The target was a RanBP2-type domain-containing protein from Gammaproteobacteria.

Target sequence: MRLVYQHENRGLVYSVRNILAMNDIDCHVKNDHSNTMGAELGLGNIQLELWVLDDSEYTRAREIIDEHLQEPENAEDWTCSNCGEINAAQFGLCWNCQTEVNE

Starting minibinder sequence: SDDPFEKLKDPEFKEKFRSVIDFLIEQGLLRIFKDGGDPETFRLMVGDKFDLSDEDIEDIYEILIELLEARS

Folding the sequences together gives this model.
Amino acid sequence: MRLVYQHENRGLVYSVRNILAMNDIDCHVKNDHSNTMGAELGLGNIQLELWVLDDSEYTRAREIIDEHLQEPENAEDWTCSNCGEINAAQFGLCWNCQTEVNE
Amino acid sequence: SDDPFEKLKDPEFKEKFRSVIDFLIEQGLLRIFKDGGDPETFRLMVGDKFDLSDEDIEDIYEILIELLEARS
Repeated sequence: MRLVYQHENRGLVYSVRNILAMNDIDCHVKNDHSNTMGAELGLGNIQLELWVLDDSEYTRAREIIDEHLQEPENAEDWTCSNCGEINAAQFGLCWNCQTEVNE
Repeated sequence: SDDPFEKLKDPEFKEKFRSVIDFLIEQGLLRIFKDGGDPETFRLMVGDKFDLSDEDIEDIYEILIELLEARS
């Protein structure tokens, strides 16, 4: 087994795991202690670890992870022409009025 | 009606929604959320950070998916 990713946010680690699984890479989440006394007391940030089972998949797994974590080259907020609200680059509609980004 | 965006007419919900999207943007989580996320991983991403009910989490998730899926 080989470590390919770690982060304190459980939702992020499991989302990365889902992406690797969609690409037929066997992986396992370690150090998920959400039910431990440390987690219940809020002591520090616990790092969850994502491991690939087959060491030969390490480079491919890292490339996939980096691709999905990379922001687009044109990742700038946009202003809605209808209502003036600011929207994330990733949104295709204005969150406030649902006007399309190309209108 | 079944329009997920109707909840954004409530100013309190709208502020919760804005806070969540700011968090996802600041942490760089919107793309990974679109590509590998589901309602359970979303709940884990936000945890208790924003004082969200289970209904709030479901409503915000549905709105975000609509916004992200409209980008093609």

All structures and binding outcomes below were predicted computationally, and none was measured.

Mutant 1 changed binder lysine 14 to leucine, aspartate 38 to serine, leucine 44 to serine and alanine 70 to glutamine. Against the starting design, which served as the template until bettered, predicted binding was greatly diminished. Lys14 had rested on target Trp95 and hydrogen-bonded to target Asn96, Leu44 had met target Arg10 and Tyr14, and Ala70 had met target Gly92 and Leu93. The mutant could not be placed reliably on the target, leaving the cause unresolved.

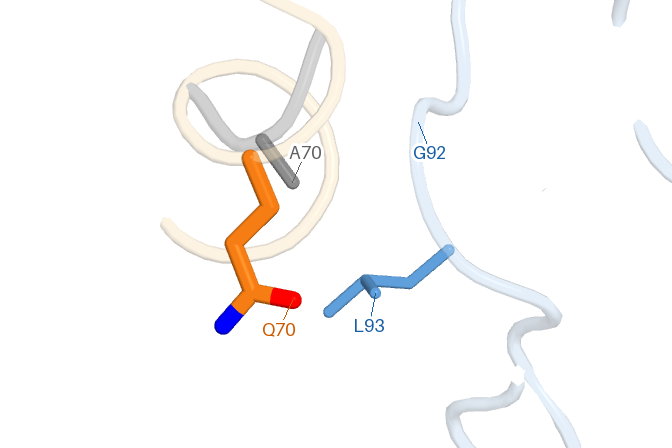
Alanine 70 to glutamine, overlaid on the template's pose near target Gly92 and Leu93, with the old side chain gray, the new one orange and target residues blue. Only one of the repeated predictions is pictured each time, with dashes for its possible hydrogen bonds; the text follows the consensus of the predictions, so the two can differ.

Carrying leucine 8 to tyrosine and aspartate 35 to serine, mutant 2 was expected to attach about as firmly as the template. Tyr8 kept the contact with target Trp95, hydrogen-bonded to its backbone and reached neighboring Asn96. Ser35 lay against target Ile19 and His68, as the aspartate had. The added contacts brought no evident net benefit, and neither replacement was kept.

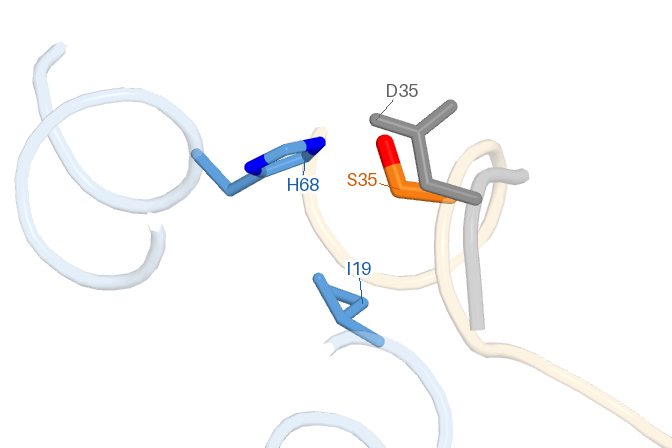
Aspartate 35 to serine, beside target Ile19 and His68.

For mutant 3, isoleucine 32 to tyrosine and alanine 70 to histidine, computed affinity fell below the template's. Ile32 had occupied a hydrophobic patch of target Leu12, Val16, Ile19 and Leu69. Tyr32 shifted toward target Ser15 and Ile19 and hydrogen-bonded to target Asn18, which lost its bond to the backbone of binder Gly36. His70 gained a hydrogen bond to target Glu100. The new polar bonds probably did not repay the lost packing.

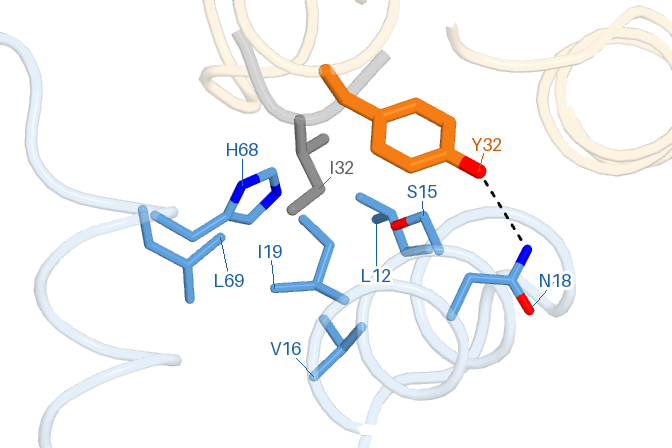
Isoleucine 32 to tyrosine, among target Leu12, Val16, Asn18, Ile19 and Leu69.

Mutant 4 combined arginine 18 to histidine, glycine 36 to threonine, glutamate 66 to tryptophan and leucine 68 to asparagine. Binding afterward was predicted to be reduced. His18 lacked the arginine's salt bridge to target Glu85, and Thr36 touched target Ile19 but gave up the backbone bond to target Asn18. Asn68 traded packing against target Gln90 and Phe91 for a hydrogen bond to that glutamine, while Trp66 found no lasting partner. Any of these losses could have contributed.

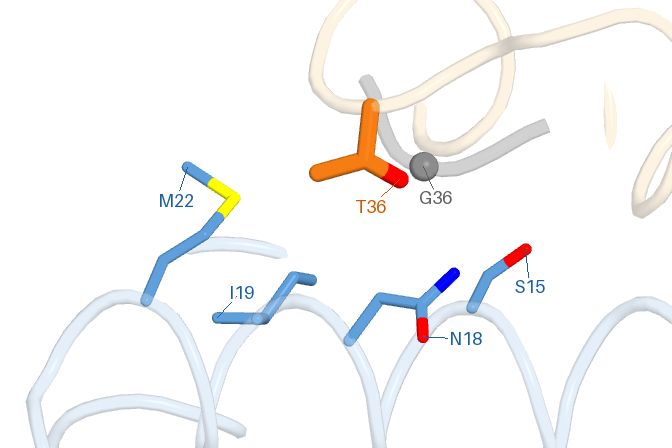
Glycine 36 to threonine, near target Asn18 and Ile19.

Judged against the template, leucine 30 to histidine with leucine 44 to tyrosine gave mutant 5 diminished modelled binding. His30 hydrogen-bonded to target Gln90 but no longer covered target Phe91. Tyr44 stayed on target Arg10, while both it and binder Thr41 lost contact with target Tyr14. Poorer burial of these aromatic rings was a plausible cause.

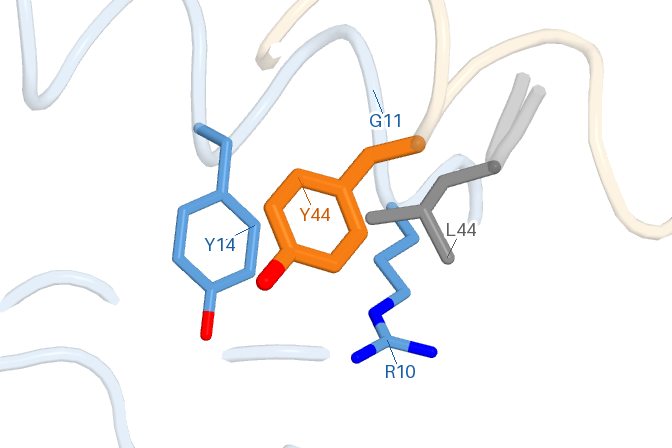
Leucine 44 to tyrosine, beside target Arg10, Gly11 and Tyr14.

With leucine 64 to isoleucine and leucine 67 to valine, mutant 6 was predicted to hold with about equal firmness, and the template stood. Ile64 drew away from target Phe91. Val67 lost target Leu93 but kept target Phe91 and Trp95, along with its backbone hydrogen bond to target Gly92. The full reach of Leu67 appeared dispensable.

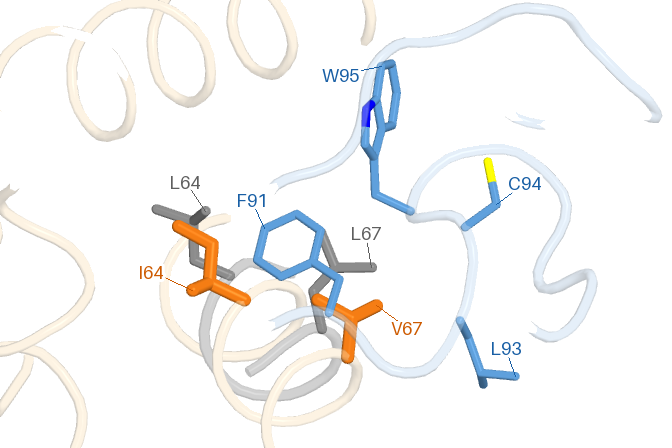
Leucine 67 to valine and leucine 64 to isoleucine, near target Phe91, Leu93 and Trp95.

Mutant 7, phenylalanine 17 to asparagine and isoleucine 21 to leucine, roughly retained the template's computed affinity and was not adopted. Asn17 only grazed target Trp95, where the phenylalanine had packed, and binder Leu8 also left that ring. Leu21 reached it while staying on target Phe91, which may have compensated.

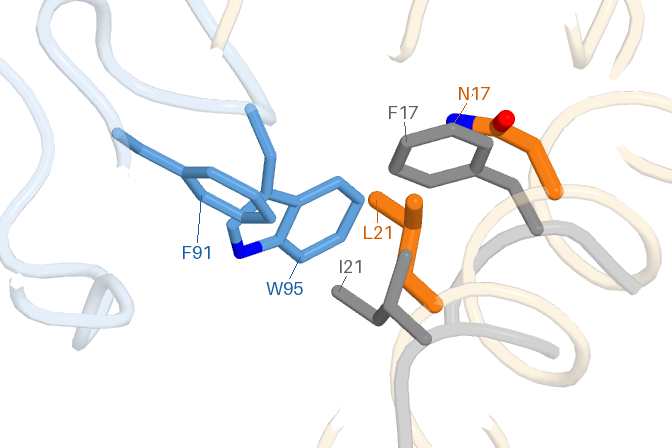
Isoleucine 21 to leucine and phenylalanine 17 to asparagine, beside target Phe91 and Trp95.

After aspartate 38 to threonine and leucine 67 to alanine, binding of mutant 8 was predicted to improve. Thr38, like the aspartate, only brushed target Asn18. Ala67 shed contacts with target Leu93 and Trp95 but kept target Phe91 and the backbone bond to target Gly92. Binder Ile21 now reached Trp95, and binder Lys14 exchanged its hydrogen bond to target Asn96 for a salt bridge to target Glu85. The smaller side chain may have let the helices settle better, though neither replacement was tested alone. This mutant became the template.

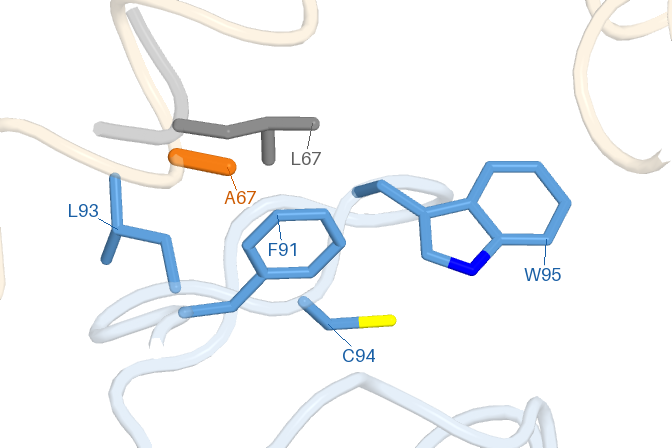
Leucine 67 to alanine, near target Phe91, Leu93 and Trp95.

Mutant 9 introduced isoleucine 25 to lysine and leucine 44 to glutamate, which diminished predicted binding relative to the new template. Ile25 had scarcely met target Ala88, whereas Lys25 rested on it and formed a salt bridge to target Asp77. Glu44 kept the contact with target Arg10 and added a salt bridge to it. These favorable-looking contacts did not explain the decline.

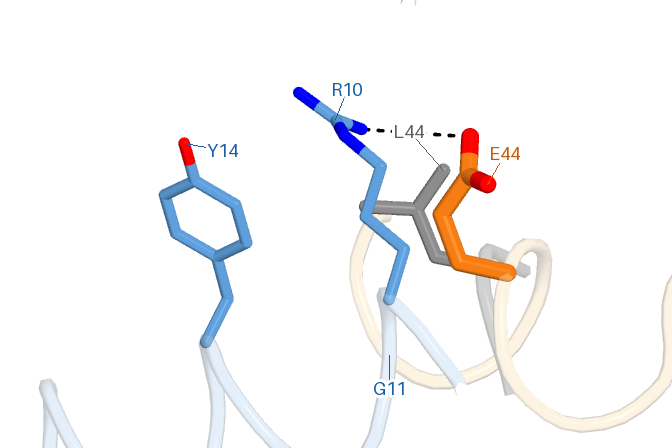
Leucine 44 to glutamate, beside target Arg10, Gly11 and Tyr14.

Bearing leucine 8 to alanine, glycine 28 to valine, isoleucine 32 to tryptophan and glycine 37 to aspartate, mutant 10 was expected to attach far less firmly. No dependable bound arrangement emerged. Leu8 had lain on target Trp95 and Asn96, and Ile32 on target Leu12, His68 and Leu69. Tryptophan may have been too bulky there, or the loop glycines, which hardly touched the target, may have allowed turns that other residues strain.

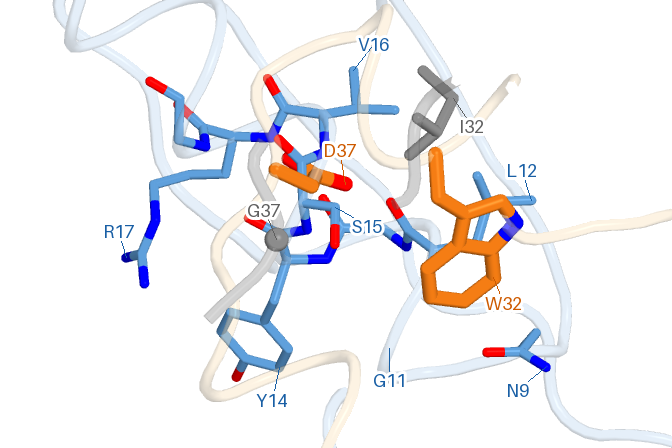
Isoleucine 32 to tryptophan and glycine 37 to aspartate, overlaid on the template's pose near target Leu12, Ser15 and Val16.

For mutant 11, leucine 64 to methionine and alanine 70 to valine, modelled affinity dropped versus the template. Met64 still met target Phe91, but Val70 lost the alanine's contacts with target Gly92 and Leu93, and binder Ile21 slipped off target Trp95. Branched valine, less comfortable in a helix, perhaps fitted this close approach poorly.

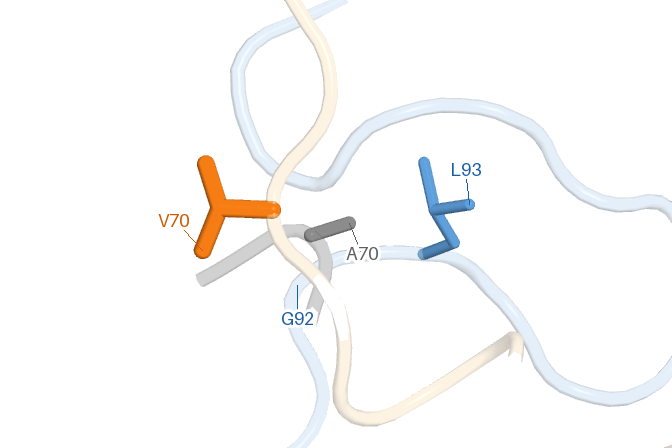
Alanine 70 to valine, near target Gly92 and Leu93.

Mutant 12 changed phenylalanine 5 to tyrosine, glycine 28 to alanine, glutamate 66 to alanine and alanine 70 to asparagine. Its computed binding was reduced. Tyr5 remained on target Gln98 and Asn70 on target Gly92 and Leu93, while Ala28 and Ala66 stayed marginal. Binder Ile32 even gained packing, so the contacts offered no clear reason.

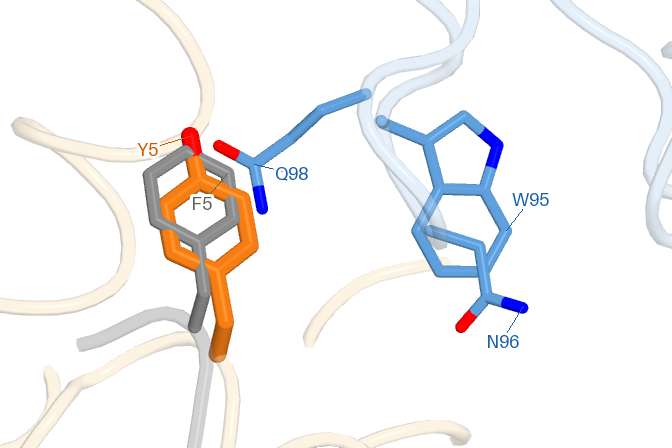
Phenylalanine 5 to tyrosine, near target Trp95, Asn96 and Gln98.

Mutant 13 joined isoleucine 21 to valine, isoleucine 25 to glutamate, leucine 30 to arginine and leucine 44 to phenylalanine in one design. Compared with the template, these sharply diminished predicted binding. The shorter Val21 lost target Trp95, and Glu25 put a negative charge near target Asp77. Arg30 formed a salt bridge to target Glu71 and a hydrogen bond to target Gln90, while Phe44 stayed on target Arg10. Repulsion and lost packing may have outweighed those new bonds.

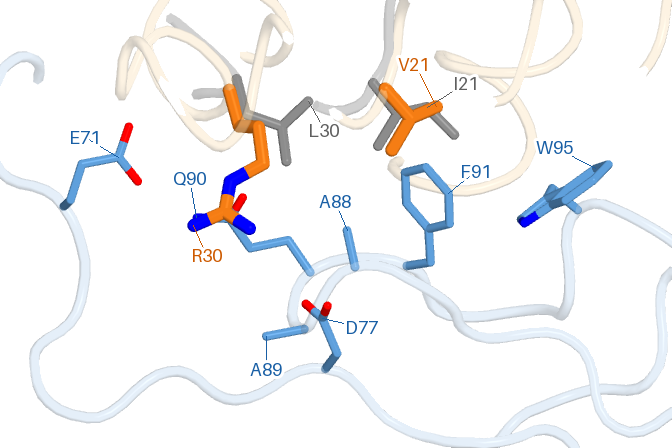
Leucine 30 to arginine and isoleucine 21 to valine, with target Glu71, Gln90, Phe91 and Trp95.

Carrying isoleucine 25 to lysine, glutamine 27 to glutamate, leucine 30 to phenylalanine and leucine 44 to glutamate, mutant 14 was predicted to attach more firmly. Lys25 and Glu44 again paired with target Asp77 and Arg10. Phe30 settled against target Ala88, Gln90 and Phe91, which the template's leucine only skimmed, and binder Ile32 gained target Ser15, Val16 and Ile19. Only Glu27 and Phe30 distinguished this design from mutant 9. Since position 27 made no persistent contact before or after, the larger ring was the likelier contributor, although it was not isolated. All four replacements entered the template.

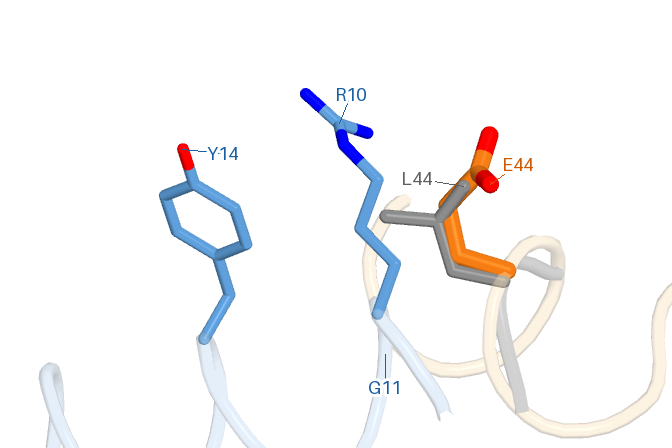
Leucine 44 to glutamate, with target Arg10, Gly11 and Tyr14.

For mutant 15, glycine 36 to lysine and arginine 71 to serine, computed affinity fell far below that template's. Lys36 lay on target Ile19 and Met22 without the backbone bond to target Asn18, and binder Ile32, Asp35 and Thr41 each lost packing. Ser71 seemed too short to replace the arginine across target Gln90, Phe91 and Gly92. Separate parts of the interface had apparently loosened together.

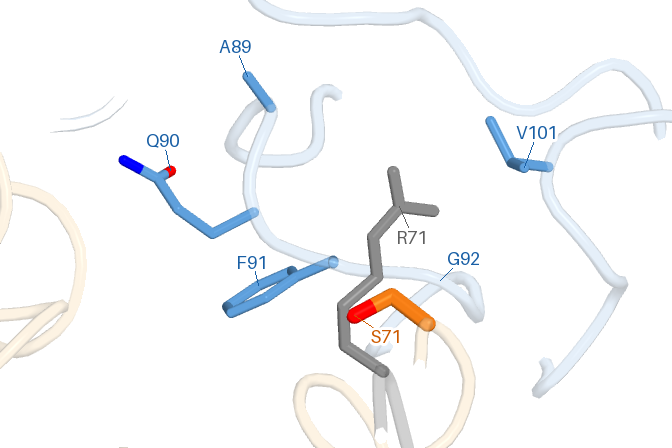
Arginine 71 to serine, near target Gln90, Phe91 and Gly92.

Following isoleucine 21 to alanine and isoleucine 63 to methionine, modelled binding of mutant 16 was essentially unchanged, and the template was kept. Ala21 lost target Trp95 and only grazed target Phe91, while position 63 remained at the fringe of Trp95. Binder Leu8 gained target Asn96. A large side chain at 21 did not seem essential in this combination.

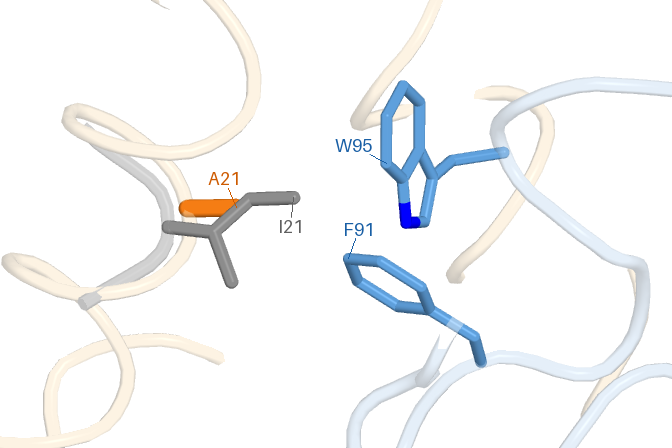
Isoleucine 21 to alanine, beside target Phe91 and Trp95.

Mutant 17 comprised leucine 8 to glycine, phenylalanine 30 to tyrosine, glycine 36 to proline and leucine 68 to valine. Judged against the template, it had much weaker predicted binding. Tyr30 left target Ala88, Gln90 and Phe91 for target Glu71, and Pro36 lost the bond to target Asn18. Gly8 hardly reached target Trp95, Val68 lost Gln90, and binder Ile21 left both aromatic rings. Such widespread change suggested a shifted fit, perhaps because the new glycine and proline disturbed their helices.

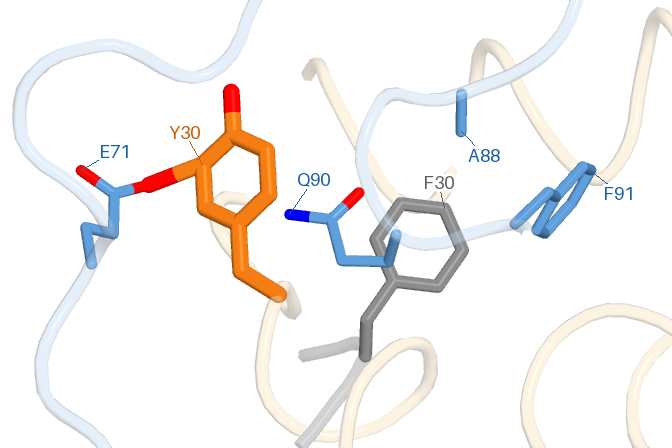
Phenylalanine 30 to tyrosine, among target Glu71, Ala88, Gln90 and Phe91.

With isoleucine 21 to proline and leucine 64 to methionine, mutant 18 was expected to hold less firmly. Both positions still met target Phe91, but Pro21 lost target Trp95. Alanine had lost that contact without evident cost in mutant 16, so helix distortion by proline was a more plausible cause. Met64, shared with mutant 11, could also have contributed.

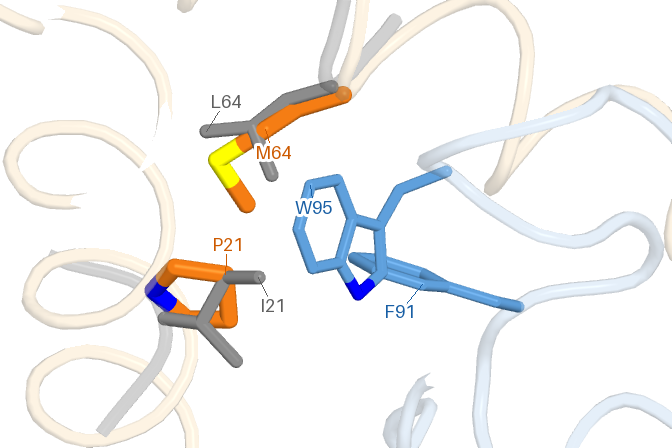
Isoleucine 21 to proline and leucine 64 to methionine, beside target Phe91 and Trp95.

Mutant 19 changed isoleucine 21 to proline, phenylalanine 30 to asparagine, isoleucine 32 to tyrosine and alanine 67 to leucine. Its computed affinity was greatly diminished versus the template. Asn30 gave up the ring's packing, Tyr32 kept only target Leu12 and Leu69 of the isoleucine's broad patch, and Pro21 again lost target Trp95. Leu67 regained target Leu93 and Trp95, but binder Lys14 lost its salt bridge to target Glu85. Thinner packing and a strained helix probably acted together.

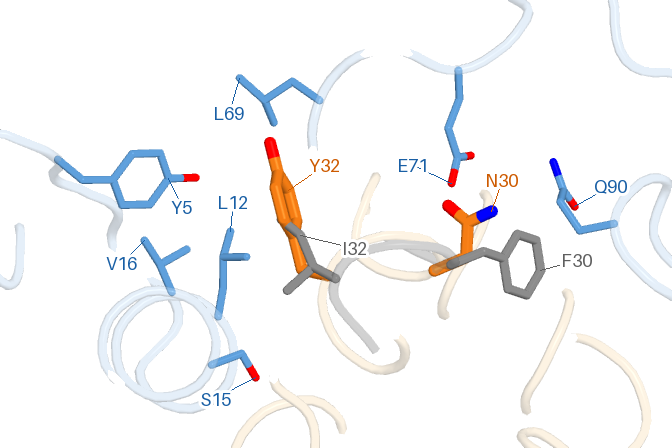
Isoleucine 32 to tyrosine and phenylalanine 30 to asparagine, with target Leu12, Leu69, Glu71 and Gln90.

The best design overall was mutant 14, predicted to bind far better than the start. It carried Thr38 and Ala67 from mutant 8, together with Lys25, Glu27, Phe30 and Glu44.

Final sequence: SDDPFEKLKDPEFKEKFRSVIDFLKEEGLFRIFKDGGTPETFREMVGDKFDLSDEDIEDIYEILIEALEARS

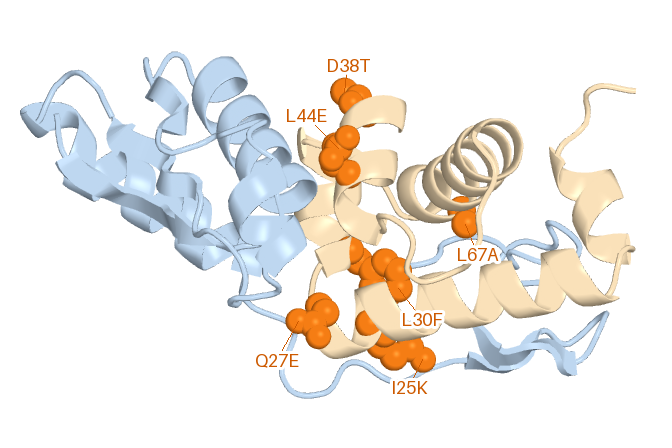
The final complex, with the target pale blue, the binder pale orange and side chains differing from the start as orange spheres.

The predictions favored a binder covering two hydrophobic regions. Around target Phe91 and Trp95, this meant nonpolar side chains at binder positions 8, 17, 21, 64 and 68, phenylalanine at 30, small alanines at 67 and 70, and the long Arg71. Positions 8, 17 and 21 tolerated some variation. On the target helix bearing Leu12, Val16 and Ile19, the preference was for aliphatic Ile32, with Gly36 bonding through its backbone to target Asn18.

Complementary charges bordered these regions, with binder Lys14 and Arg18 at target Glu85, Lys25 at target Asp77 and Glu44 at target Arg10. The latter two accompanied a predicted gain only alongside Phe30 and Glu27, so salt bridges alone did not suffice. Although always seen in combinations, the disfavored choices were bulky aromatics at 32, polar residues at 30, replacement of Gly36 or Ala70, a short residue at 71, an acid facing target Asp77 and proline within the helices.